The starting design was a 118-residue nanobody directed at a putative pre-16S rRNA nuclease from Cellvibrionales. No experiments informed this account: every structure and every effect on binding is a computational prediction.

Target sequence: MRSTTILAFDYGLSQIGVAIGNTVTKTARPLYLVTATQGKPDWPSIEQLIDEWQPLKLVVGAPVNHEGVDNTMLSHCERFARQLEGRFGLKVTMVDESYSSKEAKSLASTEGHSSDYKDAPIDHYAAAIFLSDFLADT

Starting nanobody: QVQLVESGGGLVQAGGSLRLSCVVSGSVSNTIGIGWYRQAPGKQRELVAAILPLNQLYYVDSVKGRFTISKDNAKKTVYLQMNSLKPEDTADYFCNLERQTEGFESVWGQGTQVTVSS

The predicted pose of the binder on its target:
């Protein structure tokens, strides 16, 4: 799908959550979990996803420096975003995932959601949440 | 254009096994995922297992080690092998396919009932 597709990445040192978004409907879905080995992504899998879905741009979630916590992870996310841009020639937008994660946790707690098998989402749900927020703001 | 038909449900004793089938007809280009959901009476529909792009498999924690999702591309069929069944697995089981068109399309089967007696 062309020109309406965005891929979003929730970077982590052991795995990277991937979501797919649609700029027309402003909706997002979980897509895939990329393996990372000590922070190094499985680039062939990322390349295959980009080749298949042909996104117009990419999104990378980043933790906001809140009270000086997780500055190291922000640096990892910024490096990952630069690698995506360098490897694929696509514009990468970084978004604040901290508020999206708080909102998801707050909603889950309020509704009584748990890690129970009945309520468990797909593991890459975080990427879909902040991509949905990104699409709603644009 | 895409249609899903489930089969293989029924009544089974706790500890028993069932194999569900989902036959897919129509175009499956741009598939985001295909899998199984279940819904017990009075509860929300929940994801059980899925086949994601690049053939990545996903299972909810409560079924890991007991359920196996697989597909046969030649038969256009997705299977859910359910072993060591428990009464809490009692539900309507639905096949679901998600694909990208101009937006996202979610297609559901009509469901097949699984009842696990204690």
């Amino acid at each position: 799908m062309r020109s309406t597709t965005i891929l979003a990445f929730d970077y982590g040192l052991s795995q990277i959550g991937v979501a797919i978004g649609n700029t027309v409907t402003k909706t997002a879905r979980p897509l895939y979990l990329v393996t990372a080995t000590q922070g190094k992504p499985d680039w062939p899998s990322i390349e295959q996803l980009i080749d298949e879905w042909q996104p117009l741009k990419l999104v990378v979630g980043a933790p906001v420096n809140h009270e000086g916590v997780d500055n190291t992870m922000l640096s990892h996310c910024e490096r990952f975003a630069r690698q995506l841009e360098g490897r694929f020639g696509l514009k990468v937008t970084m978004v604040d995932e901290s508020y999206s994660s708080k909102e998801a946790k707050s909603l889950a707690s309020t509704e009584g959601h748990s890690s129970d098998y009945k309520d468990a989402p797909i593991d890459h749900y975080a990427a879909a949440i902040f991509l949905s927020d990104f699409l709603a703001d644009t | 254009q895409v249609q899903l038909v489930e089969s293989g449900g029924g009544l089974v004793q706790a500890g028993g096994s069932l194999r569900l089938s989902c036959v897919v007809s129509g175009s499956v280009s741009n598939t985001i995922g295909i899998g199984w959901y279940r819904q017990a009476p009075g509860k929300q529909r929940e994801l059980v297992a899925a086949i994601l792009p690049l053939n990545q498999l996903y299972y909810v924690d409560s079924v890991k080690g007991r359920f196996t999702i697989s597909k046969d591309n030649a038969k256009k069929t997705v299977y859910l092998q359910m072993n060591s069944l428990k009464p809490e697995d009692t539900a309507d089981y639905f096949c679901n396919l998600e694909r990208q068109t101009e937006g996202f399309e979610s297609v559901w089967g009509q469901g097949t009932q699984v009842t696990v007696s204690s």

Residues are numbered sequentially along each chain, not by an antibody scheme. All three binder loops met the target. CDR1 rested on target Leu31 and Trp53, while CDR2 covered the strand from Leu31 to Leu33 and a neighboring helix. CDR3 reached target Thr5, Trp53 and the strands spanning Ile20 to Asn22 and Thr27 to Arg29. This design served as the first lead.

Round 1 tried Glu98Gln in CDR3, where the glutamate formed a salt bridge with target Arg29. The model predicted severely impaired binding, and no reliable pose emerged. Glutamine has nearly the same shape but no charge, so the charge pairing probably mattered.

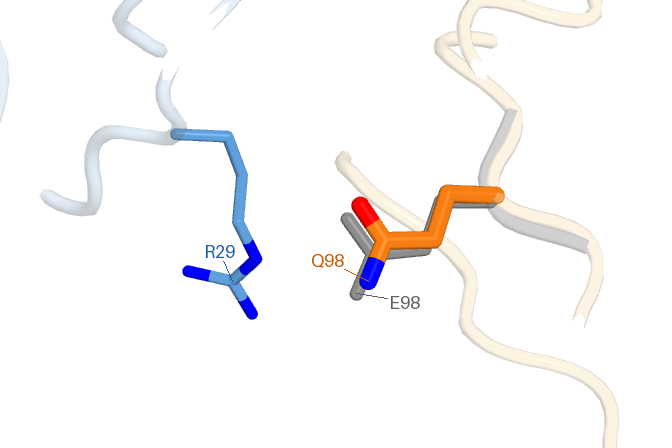
Glu98Gln laid onto the earlier pose beside Arg29, with the old side chain gray, the new one orange and target residues blue. These views use one predicted model apiece and draw its polar contacts as dashes; the text counts only contacts that most of the models share.

Round 2 made Phe104Leu, also in CDR3. The phenylalanine lay against target Ile20, Gly21, Asn22, Thr27, Ala28 and Arg29. Our calculations indicated that the substitution strongly disfavored complex formation. The variant could not be placed with confidence. Leucine is hydrophobic but lacks the broad, flat face that may suit these strands.

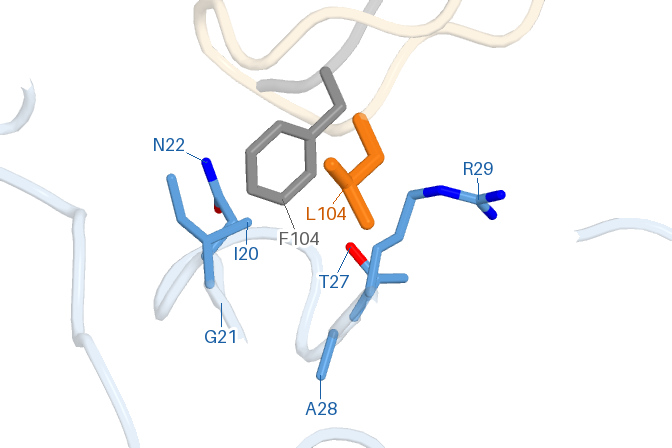
Phe104Leu with target Ile20 to Asn22 and Thr27 to Arg29.

Round 3 tested Phe104Ser on the same patch. Scoring suggested much poorer binding, with no trustworthy arrangement of the two proteins. A small, polar serine would presumably leave most of that surface uncovered.

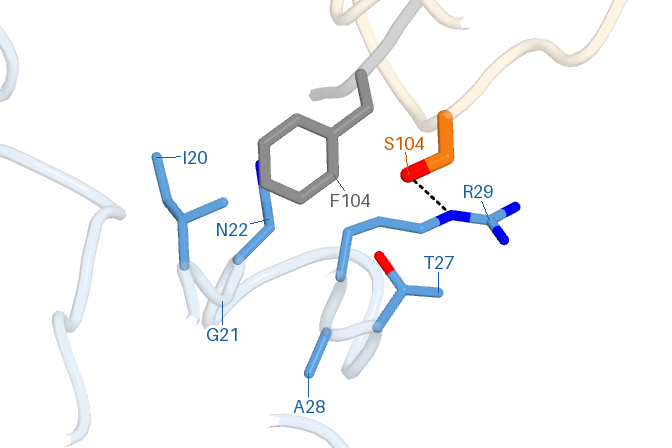
Phe104Ser with target Ile20 to Asn22 and Thr27 to Arg29.

Round 4 moved to CDR2 with Leu54Ser. The leucine nestled against target Tyr32 and the helical residues Ser45, Gln48 and Leu49. Built from the current lead, the variant was predicted to be by far the weaker binder, and its position was unresolved. Serine likely offered too little nonpolar surface to bridge strand and helix.

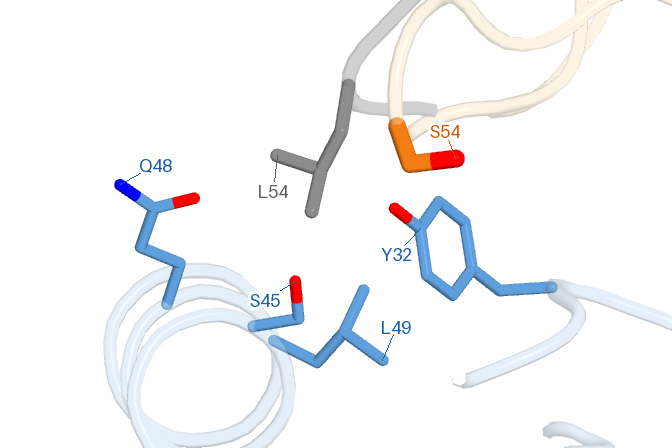
Leu54Ser laid onto the earlier pose, with target Tyr32, Ser45, Gln48 and Leu49.

Round 5 replaced the same leucine through Leu54Tyr. Model output pointed to greatly impaired binding and gave no dependable pose. With both a smaller and a larger side chain faring badly, this niche seemed to prefer the size and aliphatic character of leucine.

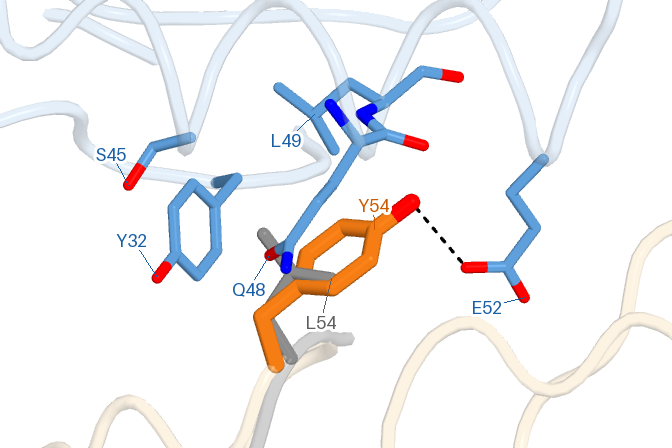
Leu54Tyr with target Tyr32, Ser45, Gln48, Leu49 and Glu52.

Round 6 introduced Pro53Ala in CDR2, where the proline contacted target Leu31 and Tyr32. Our calculations indicated that this favored complex formation, and the variant became the current lead. Alanine kept both contacts and added a backbone-to-backbone hydrogen bond with target Leu31, while binder Tyr58 came to rest on target Leu33. Proline has no backbone NH and restricts loop geometry, so replacing it plausibly let CDR2 pair with the target strand.

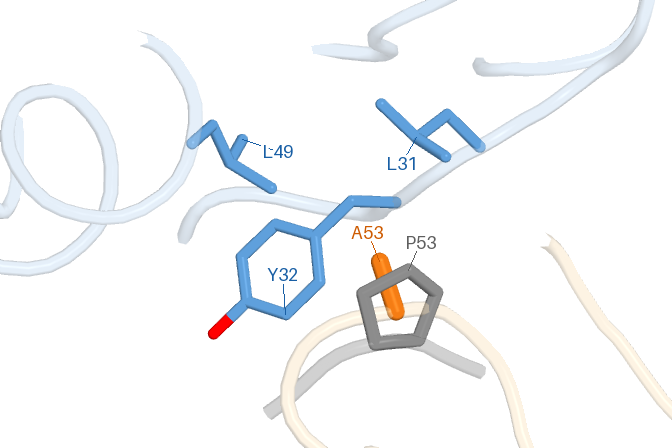
Pro53Ala with target Leu31, Tyr32 and Leu49.

Round 7 revisited Glu98Gln, now with Ala53 in place and the glutamate still paired with target Arg29. Scoring suggested far poorer binding than for the current lead. Glutamine only grazed Arg29, and binder Tyr58 lost contact with target Leu33. The same result in two backgrounds supported a need for negative charge here.

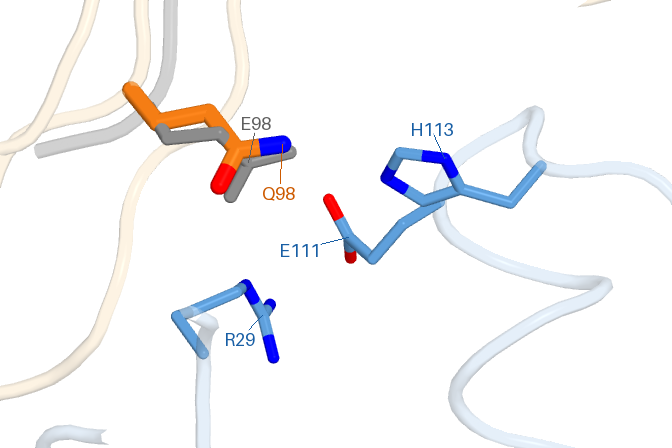
Glu98Gln with target Arg29, Glu111 and His113.

Round 8 tried Phe104Val, replacing the ring that spanned the target strands around Ile20 and Arg29. The variant was computed to be much weaker than the current lead and had no convincing pose. Short, branched valine probably could not cover the patch, which again suggested that hydrophobicity alone was insufficient.

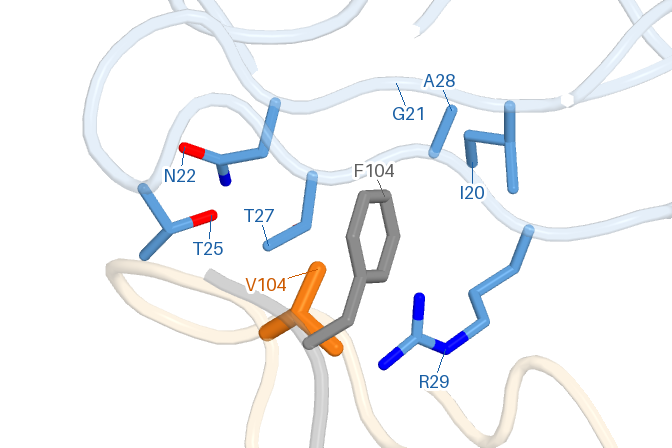
Phe104Val with target Ile20 to Asn22, Thr25 and Thr27 to Arg29.

Round 9 made Leu52Ile in CDR2, where the leucine only brushed target Leu31, Tyr32 and His124. The model predicted impaired binding. Isoleucine still skimmed Leu31 and Tyr32, but binder Ile32 lost target Arg29, and binder Tyr58 exchanged its contact with target Leu33 for one with Ala120. Branching close to the backbone may have shifted the loop, affecting its neighbors.

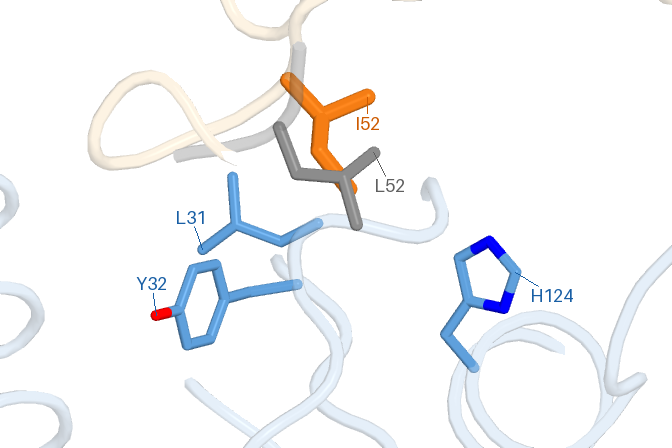
Leu52Ile with target Leu31, Tyr32 and His124.

Round 10 tested Gln100Asn in CDR3. The glutamine hydrogen-bonded to target Thr5 and leaned on target Trp53. Our calculations indicated that the substitution disfavored complex formation. Asparagine kept the Trp53 contact but not the Thr5 bond, and the backbone of binder Glu102 lost its hydrogen bond to target Asn22. One methylene shorter, the amide apparently could not reach its partner.

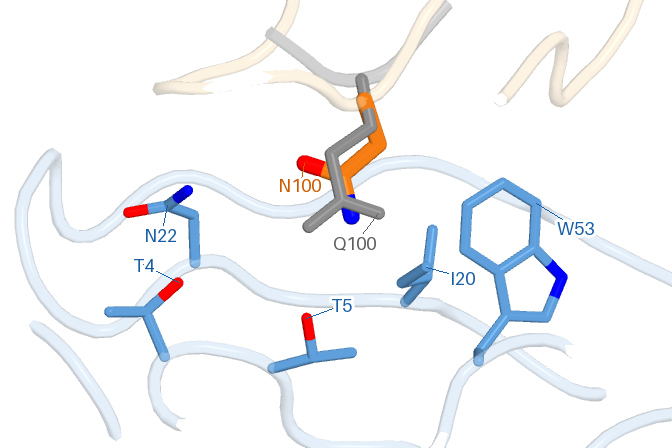
Gln100Asn with target Thr4, Thr5, Ile20, Asn22 and Trp53.

Round 11 introduced Gln56Phe in CDR2. This glutamine lay along target Tyr32 and Leu33 and hydrogen-bonded to the Leu33 backbone. Scoring suggested much poorer binding, and the variant's placement remained uncertain. A phenyl ring cannot make that bond, and its bulk may also have fitted badly against the strand.

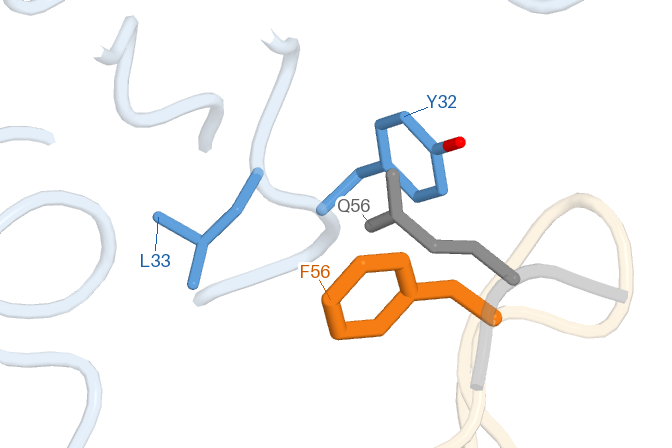
Gln56Phe with target Tyr32 and Leu33.

Round 12 returned to the ring covering the two target strands with Phe104His. The variant was predicted to be weaker than the current lead, though the drop was smaller than with the other substitutions here. Histidine hydrogen-bonded to target Thr27 but packed only against Thr27 and Arg29. Binder Gln100 picked up target Ile20, Asn22 and a bond to the Gly21 backbone, while binder Ile32 lost target Arg29 and Leu31, and binder Tyr58 lost target Leu33. A flat ring thus seemed helpful, with a small polar one only a partial stand-in.

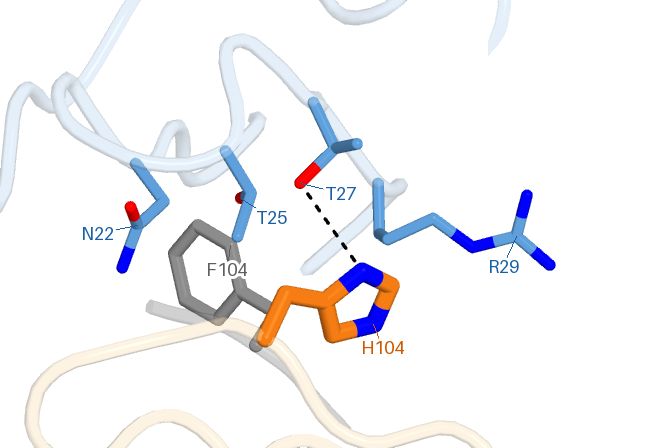
Phe104His, with the old binder laid onto the new pose, beside target Asn22, Thr25, Thr27 and Arg29.

Round 13 made Leu52Pro, at the CDR2 residue in light contact with target Leu31, Tyr32 and His124. Model output indicated severely impaired binding, without a credible pose. Such slight contacts hardly explained the loss. As with isoleucine, a disturbed loop conformation was the likelier cause, and proline constrains the backbone more.

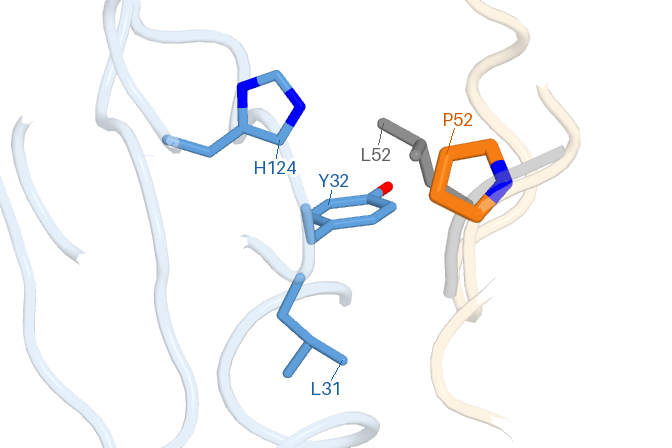
Leu52Pro laid onto the earlier pose, with target Leu31, Tyr32 and His124.

Round 14 tried Gln100Phe, replacing the glutamine that met target Thr5 and Trp53. Our calculations indicated that this strongly disfavored complex formation, and no pose could be trusted. Like asparagine, phenylalanine could not supply a long-reaching amide, and it may also have crowded the site.

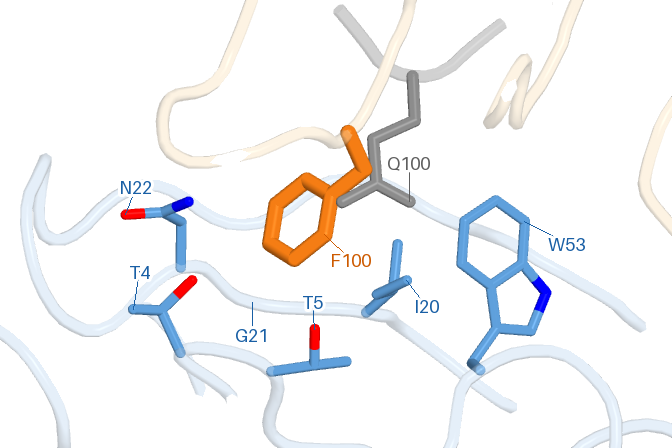
Gln100Phe with target Thr4, Thr5, Ile20 to Asn22 and Trp53.

Round 15 tested Tyr58Leu in CDR2, where the tyrosine touched target Leu33 and Pro121. Scoring suggested better binding, and the variant became the current lead. Leucine kept only the Pro121 contact, so the contacts did not explain the gain, although a smaller side chain may have settled more easily there.

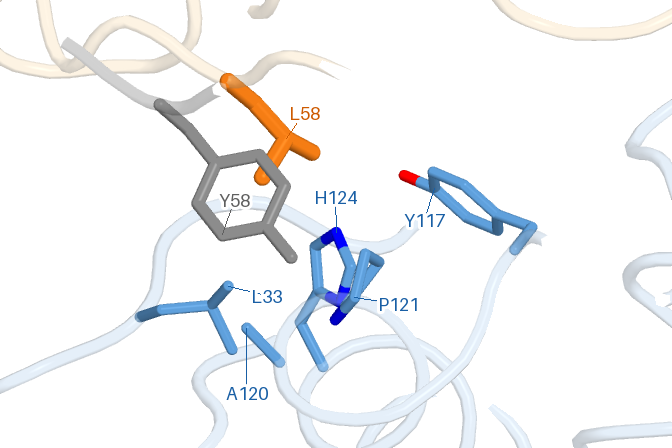
Tyr58Leu with target Leu33, Tyr117, Ala120, Pro121 and His124.

The best design overall carried Pro53Ala + Tyr58Leu. It was predicted to bind far better than the start, with moderate confidence in the modelled interface.

Final nanobody: QVQLVESGGGLVQAGGSLRLSCVVSGSVSNTIGIGWYRQAPGKQRELVAAILALNQLLYVDSVKGRFTISKDNAKKTVYLQMNSLKPEDTADYFCNLERQTEGFESVWGQGTQVTVSS

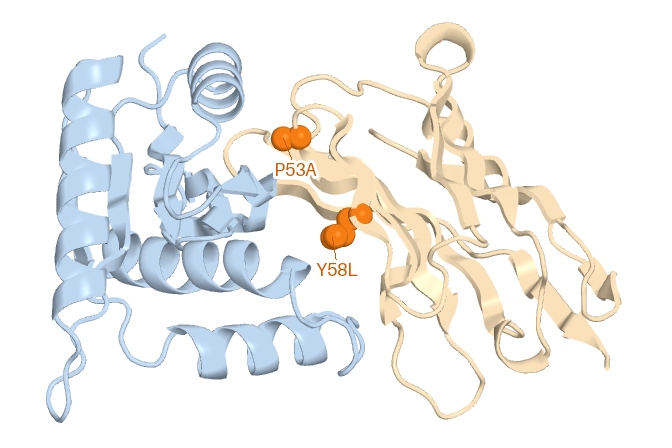
The whole final complex, with the target pale blue, the binder pale orange and side chains differing from the start as orange spheres.

In that complex the binder's framework also met the target: Gln44 hydrogen-bonded to target Ser109, Val60 rested on target Tyr117, and Asp61 sat near the like-charged target Asp119. None of these positions was tested.

For this target, the predictions favored three features in the binder's CDR3: a negative charge at 98 facing target Arg29, a long amide at 100 reaching target Thr5, and a nonpolar aromatic ring at 104 across the strands bearing target Ile20 and Arg29. In CDR2 they favored alanine at 53 with its backbone bonded to target Leu31, leucine at 54 between target Tyr32 and the helix, glutamine at 56 bonded to the target Leu33 backbone, and leucine over tyrosine at 58 beside target Pro121. Binder Leu52 appeared best left alone despite its faint contacts. The predictions argued against neutralizing 98, removing the ring at 104, resizing 54 or 100, placing phenylalanine at 56, and having proline at 52 or 53.